Interviewer: The target is a GIY-YIG domain-containing protein from a Nitrospinota bacterium.

Target sequence: MTDSGLYAIVLSLSRPKRVKVGKRGVSDFEKGTYIYIGSGRRNLSKRIARHKRSEKTFRWHIDYFRNHCRWVGALVYTDIVDECELAMRIEKAISGARHHKRFGASDCRCKGHLVFTGVTAEAAMRMIEYKI

Starting nanobody, numbered sequentially: QVQLVESGGGLVQAGGSLRLSCAASGFTGSPFEMAWYRQAPGKEREWVAAIFVLTGRTKYADSVKGRFTISRDNAKNTVYLQMNSLKPEDTAVYYCYVVRDLLYWGQGTQVTVSA

Structure prediction before any mutation:
């Protein structure tokens, strides 16, 4: 079974937080909805499950931010192969912003893979479903 | 725990019809996406159809457009695949797939289309 594709995990932050994100240092995160884009190559389901878990060895930028948020869910894409394209399309679809430049983007040159919006997670996901 | 139970598979002659069902239980709330994938012997699992629960939007693989219809029981977490004008190349194990907090797969149901 091929368990591969791109994902967008959807997180909700109920209060502003100041978070140290590994070697990036301390960043301020606004209250709102965050969508983190990544990929999996044979273990997509397990990769998403790992992101949901609170107990883990921190490896990715998202790991430092995850536990401050409520886990809303995931979206999966198999017809889009480029993480940077997906991040851009999601940003456009929800009129969001990538305030945390280069977040999760160690293997590319785009603005980052963490998209913020002030709207609710449900509204954001609905906008994405209509446009992507 | 989340459980996905497929049913409705079987043997059918080319040109015939089958209706697959997938009952999803154990969720606290509605899923975001329900879909069908299939896998023929020796091939990779491929996407067939999806329904996106928040909008009701449906999508189909080109190979099944016009022949297959995905639908959902709004009152239940049950997804259906109506398969019409079946062809031998539709022979595969069909898997239910659900996205909510995580990704969930069913055990599969065999569909065999004889010439």

Designer: All structures and binding outcomes here are computed predictions, with no experiments behind them.

Interviewer: The first mutant changes the binder's glutamate 33 to arginine in CDR1 and leucine 54 to glycine in CDR2. Glu33 grazes the target's Val76, while Leu54 rests against Met125 and Glu129. What happens?

Designer: Predicted affinity decreases sharply, and no reliable binding arrangement emerges. Glycine may give up useful packing, or arginine may fit poorly; the pair cannot tell us which. The starting design remains the parent.

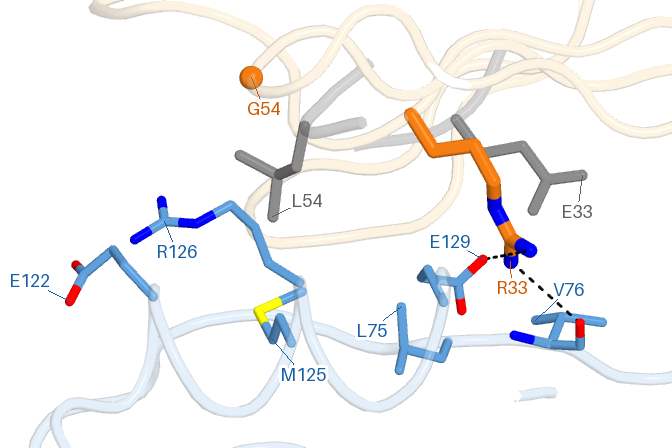
Glutamate 33 to arginine and leucine 54 to glycine near target Val76, Met125 and Glu129, with old side chains gray, new ones orange and target residues blue. Here and below, any dashes link polar atoms that lie close in one sampled model; the text counts only contacts that most of the models share.

Interviewer: What about phenylalanine 52 to leucine with threonine 55 to leucine, in CDR2? Both touch target Glu129, and Thr55 also hydrogen-bonds to it and contacts Tyr130.

Designer: Predicted binding is stronger, so this becomes the parent. The leucines keep the packing. Position 55 loses its side-chain hydrogen bond but retains its backbone one, and binder Gly56 adds another to Glu129. Nonpolar side chains may suit this helix surface, though neither replacement earns separate credit.

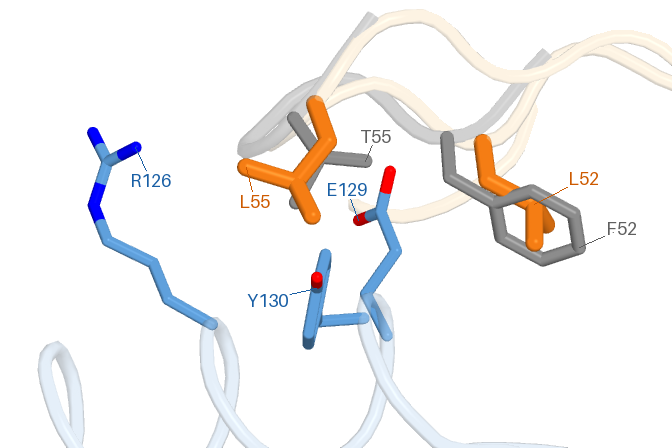
Phenylalanine 52 to leucine and threonine 55 to leucine beside target Glu129 and Tyr130.

Interviewer: And glutamate 33 to glutamine, where the binder only brushes target Val76?

Designer: Predicted affinity increases, and glutamine is carried forward. Gln33 lies against target Leu75 and hydrogen-bonds to Val76's backbone, while binder Lys59 gains a salt bridge to Asp79. A neutral amide, able to both donate and accept hydrogen bonds, probably suits this strand better than a carboxylate.

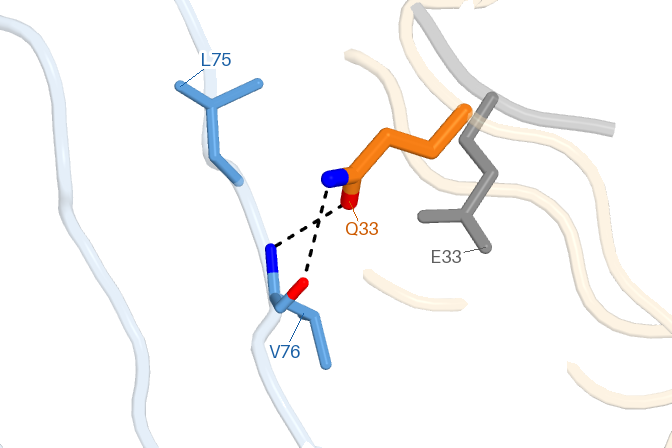
Glutamate 33 to glutamine beside target Leu75 and Val76.

Interviewer: Take leucine 54 to glutamate. The leucine now contacts target Met125 and Arg126, with backbone hydrogen bonds to Arg126 and Glu129.

Designer: Predicted binding is about the same, and the parent stands. Glu54 forms a salt bridge with Arg126 but loses the Met125 contact and the backbone bond to Arg126. Those changes may cancel.

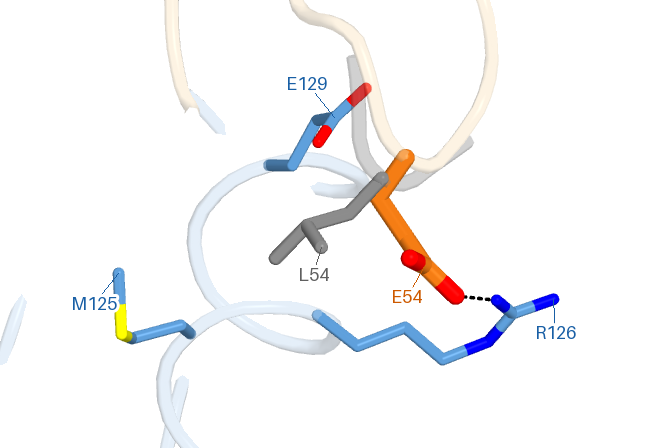
Leucine 54 to glutamate near target Met125, Arg126 and Glu129.

Interviewer: How about glycine 56 to asparagine with leucine 102 to glutamate in CDR3? Gly56's backbone bonds to target Glu129, and Leu102 sits against Ile48, Ala49 and Lys52.

Designer: The predicted effect is roughly neutral, so neither is kept. Asn56 loses the backbone bond. Glu102 leaves Ile48, but still touches Ala49 and pairs with Lys52's positive charge, which may offset the losses.

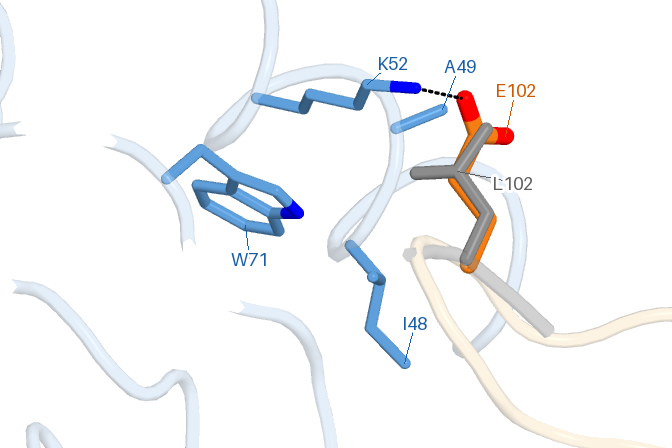
Leucine 102 to glutamate near target Ile48, Ala49 and Lys52.

Interviewer: Suppose we change arginine 57 to phenylalanine in CDR2, and leucine 102 to serine. Arg57 bonds to target Glu129's backbone, and Leu102 has its Ile48, Ala49 and Lys52 contacts.

Designer: Predicted binding is far weaker, and we keep the parent. Phe57 lies on Glu129 and Tyr130 without that hydrogen bond, while Ser102 hardly reaches the helix around Ile48. Serine may be too short to do what leucine or glutamate does, but phenylalanine could also be responsible.

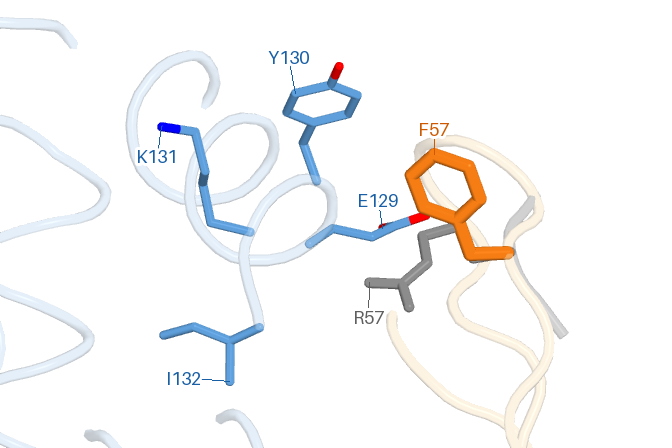
Arginine 57 to phenylalanine near target Glu129 and Tyr130.

Interviewer: In CDR3, Asp101 makes a salt bridge to target Lys52 and a backbone hydrogen bond to Trp71. What does aspartate 101 to serine do?

Designer: Predicted affinity is essentially unchanged, as is the parent. Ser101 keeps the backbone bond, and its hydroxyl bonds to both Lys52 and Trp71. A small polar group apparently serves as well as a charge here.

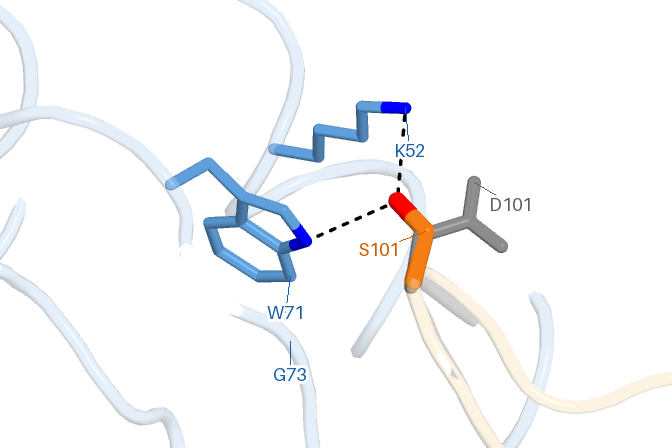
Aspartate 101 to serine beside target Lys52 and Trp71.

Interviewer: Next come glycine 56 to glutamate and, in CDR3, arginine 100 to phenylalanine. Both old residues bond through their backbones, to target Glu129 and Ala74 respectively.

Designer: The predicted effect is strongly negative, so both are discarded. Both backbone bonds survive, and the contacts don't explain the drop. Repulsion between the new glutamate and target Glu129 is one untested possibility.

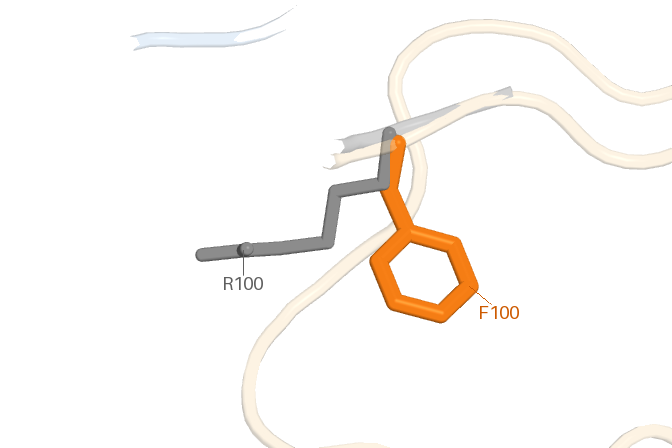
Arginine 100 to phenylalanine, with no target residue close enough to be drawn.

Interviewer: What of leucine 103 to histidine, where CDR3 meets target Leu44 and Ser45?

Designer: There is a large decrease in predicted affinity, and leucine stays. His103 keeps both contacts and even hydrogen-bonds to Ser45, though binder Leu54 loses its backbone bond to Arg126. With target Leu44, Ile48 and Val76 nearby, this spot probably favors an aliphatic side chain over a polar ring.

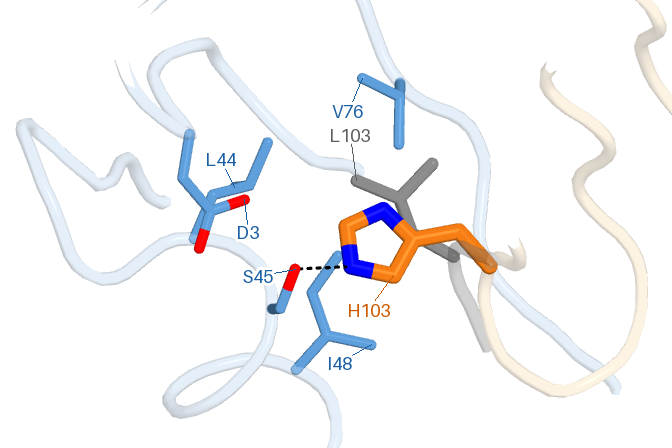
Leucine 103 to histidine among target Leu44, Ser45, Ile48 and Val76.

Interviewer: Consider leucine 52 to alanine with leucine 54 to glutamine. Leu52 touches target Glu129; Leu54 touches Met125 and Arg126 and bonds to Arg126 and Glu129.

Designer: Predicted binding hardly moves, so the parent holds. Ala52 still reaches Glu129, suggesting bulk there is dispensable. Gln54 loses Met125 and the Arg126 bond but still lies along Arg126. A new bond from binder Arg57 to Tyr130's backbone may compensate.

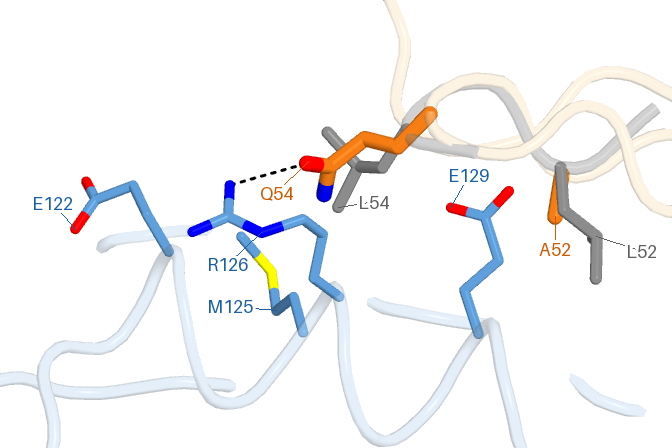
Leucine 52 to alanine and leucine 54 to glutamine near target Met125, Arg126 and Glu129.

Interviewer: And tyrosine 97 to histidine with valine 99 to threonine, in CDR3? Tyr97 skims target Val76 and Thr78, while Val99 rests on Ala74 and Val76.

Designer: The predicted effect is positive, giving a new parent. His97 remains peripheral. Thr99 keeps the Val76 contact and hydrogen-bonds to Ala74's backbone, while binder Phe32 regains Val72 and Leu103 regains Ile48 and Val76. Threonine plausibly helps by adding a hydroxyl to a valine-like shape, but its share isn't isolated.

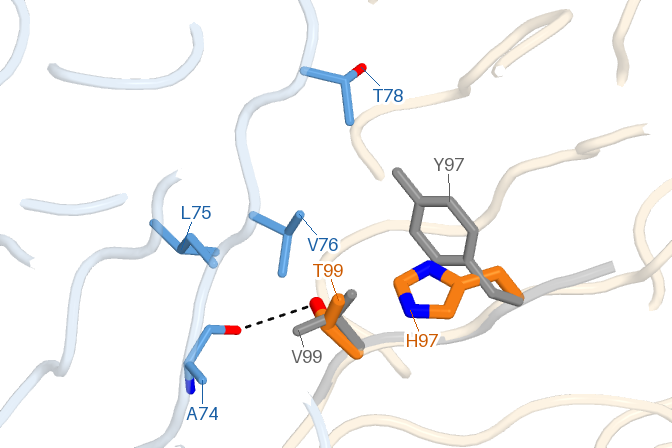
Tyrosine 97 to histidine and valine 99 to threonine near target Ala74, Val76 and Thr78.

Interviewer: Now leucine 54 to isoleucine with threonine 99 to isoleucine. Leu54 covers target Met125, Arg126 and Glu129, and Thr99 has its Ala74 bond and Val76 contact.

Designer: Predicted affinity decreases steeply, and neither is adopted. Ile99 touches Ala74 and Val76 but cannot make the hydroxyl's bond. Ile54 loses the Glu129 packing and the backbone bond to Arg126. Extra bulk at 99 or branching close to the backbone at 54 could be the trouble.

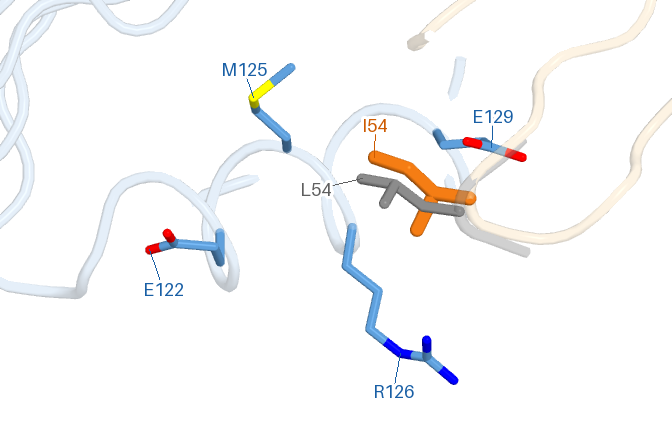
Leucine 54 to isoleucine near target Met125, Arg126 and Glu129.

Interviewer: Arg57 now bonds to the backbones of target Glu129 and Ile132. How does arginine 57 to lysine fare?

Designer: Predicted binding is comparable, and arginine stays. Lys57 loses both bonds and only skirts the target from Glu129 to Ile132. Those bonds seem dispensable, at least while a long, positive side chain remains.

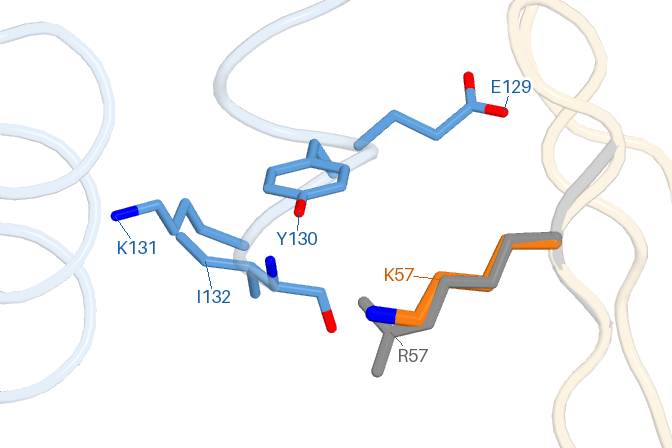
Arginine 57 to lysine near target Glu129, Tyr130, Lys131 and Ile132.

Interviewer: What about leucine 54 to tyrosine with leucine 55 to serine? Leu54 lies across target Met125, Arg126 and Glu129, and Leu55 on Glu129 and Tyr130.

Designer: Predicted binding is weaker, so the leucines remain. Tyr54 extends to Glu122 but loses the backbone bond to Arg126, while Ser55 adds a hydrogen bond to Glu129. Reduced nonpolar bulk at 55 might outweigh the new contacts, although tyrosine could be at fault.

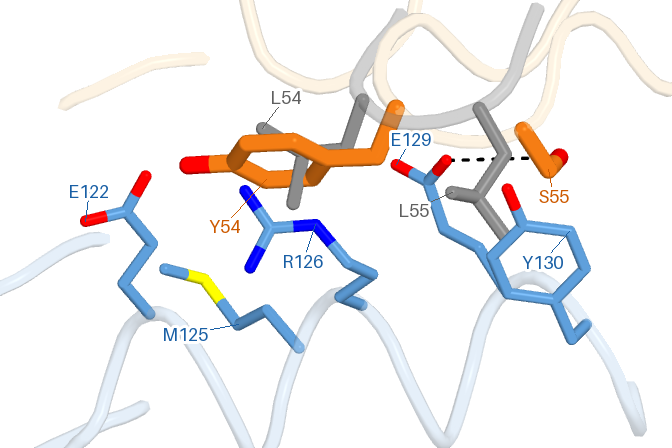
Leucine 54 to tyrosine and leucine 55 to serine along target Glu122, Arg126, Glu129 and Tyr130.

Interviewer: And leucine 54 to asparagine alone, starting from those same contacts?

Designer: The predicted effect is negative, and the parent is retained. Asn54 adds a hydrogen bond to target Glu129, but packs only against Arg126 and loses the backbone bond to it. Binder Phe32 also leaves Val72. Glutamate and glutamine lost Met125 too, without net cost in an earlier parent, so asparagine may suffer from being both polar and short.

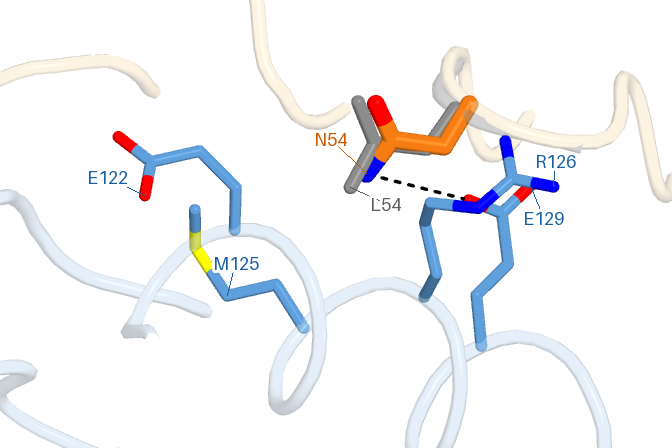
Leucine 54 to asparagine near target Met125, Arg126 and Glu129.

Interviewer: In CDR1, Phe32 nestles against target Val72, Gly73, Leu75 and Met125. What follows from phenylalanine 32 to threonine?

Designer: Predicted affinity decreases, so phenylalanine stays. Thr32 makes only glancing contacts, and binder Thr99 loses its bond to Ala74. Threonine is probably too small for this nonpolar patch between strand and helix.

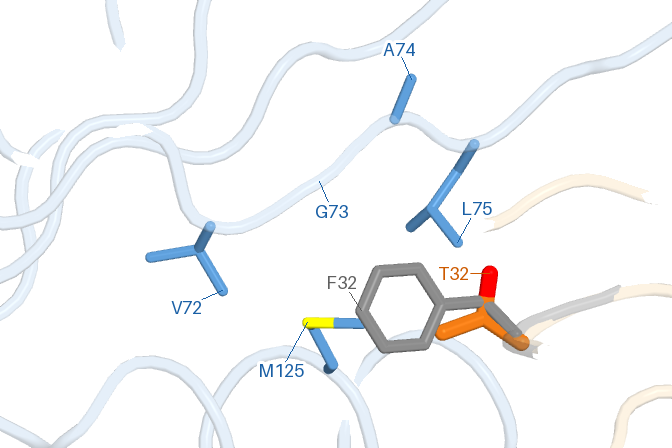
Phenylalanine 32 to threonine near target Val72, Gly73, Leu75 and Met125.

Interviewer: Take phenylalanine 32 to tyrosine, on that same patch, with arginine 100 to glycine, where the backbone bonds to target Ala74.

Designer: The predicted effect is negligible, and the parent is kept. Tyr32 retains Leu75 and Met125 and hydrogen-bonds to Val72's backbone, while Gly100 preserves the Ala74 bond. This suggests that a ring at 32 and the backbone at 100 do the work.

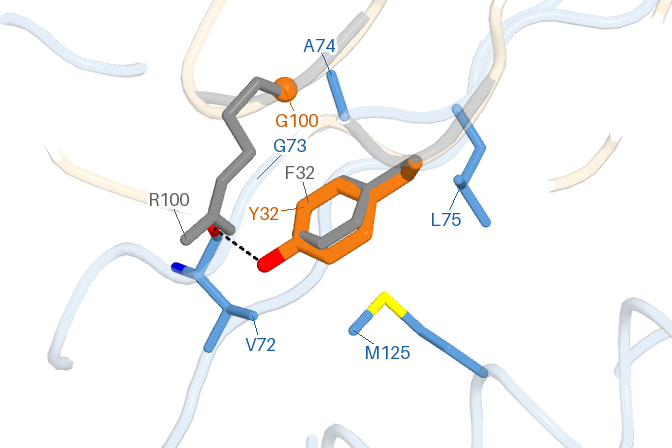
Phenylalanine 32 to tyrosine and arginine 100 to glycine near target Val72, Ala74, Leu75 and Met125.

Interviewer: Which design is best overall?

Designer: The current parent, carrying Gln33, Leu52, Leu55, His97 and Thr99. Its predicted binding is far stronger than the starting design's, and its interface is modelled with confidence.

Final sequence: QVQLVESGGGLVQAGGSLRLSCAASGFTGSPFQMAWYRQAPGKEREWVAAILVLLGRTKYADSVKGRFTISRDNAKNTVYLQMNSLKPEDTAVYYCHVTRDLLYWGQGTQVTVSA

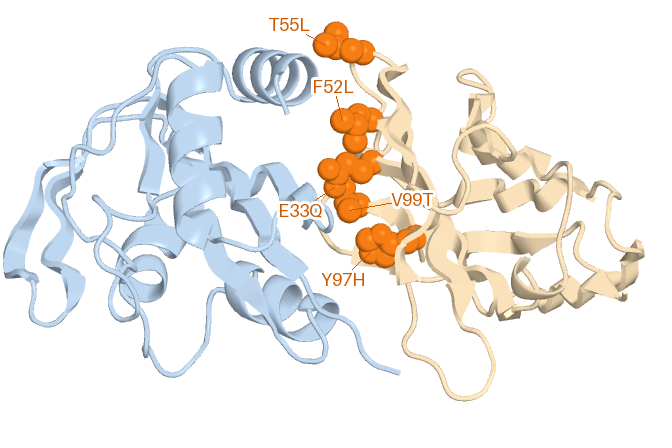
The whole final complex, with the target pale blue, the binder pale orange and side chains that differ from the start as orange spheres.

Interviewer: What does this target want from a binder?

Designer: Along the target's strand from Trp71 to Val76, the predictions favor an aromatic ring at binder position 32 and hydrogen bonds to the target backbone from Gln33, Thr99 and the main chain at 100. On the helix bearing Leu44 to Lys52, they favor leucine at 103, a side chain with reach at 102, and aspartate or serine at 101.

Against target Met125 to Tyr130, they favor leucines at binder positions 52, 54 and 55, with backbone bonds to Glu129 and arginine or lysine at 57. Alanine at 52 and longer polar residues at 54 appear tolerated.

They disfavor histidine at 103, threonine at 32 and asparagine at 54, and prefer glutamine to glutamate at 33. The other large losses come from pairs whose members cannot be blamed individually. Above all, avoid trading a good nonpolar fit for an extra hydrogen bond, which alone does not ensure stronger predicted binding.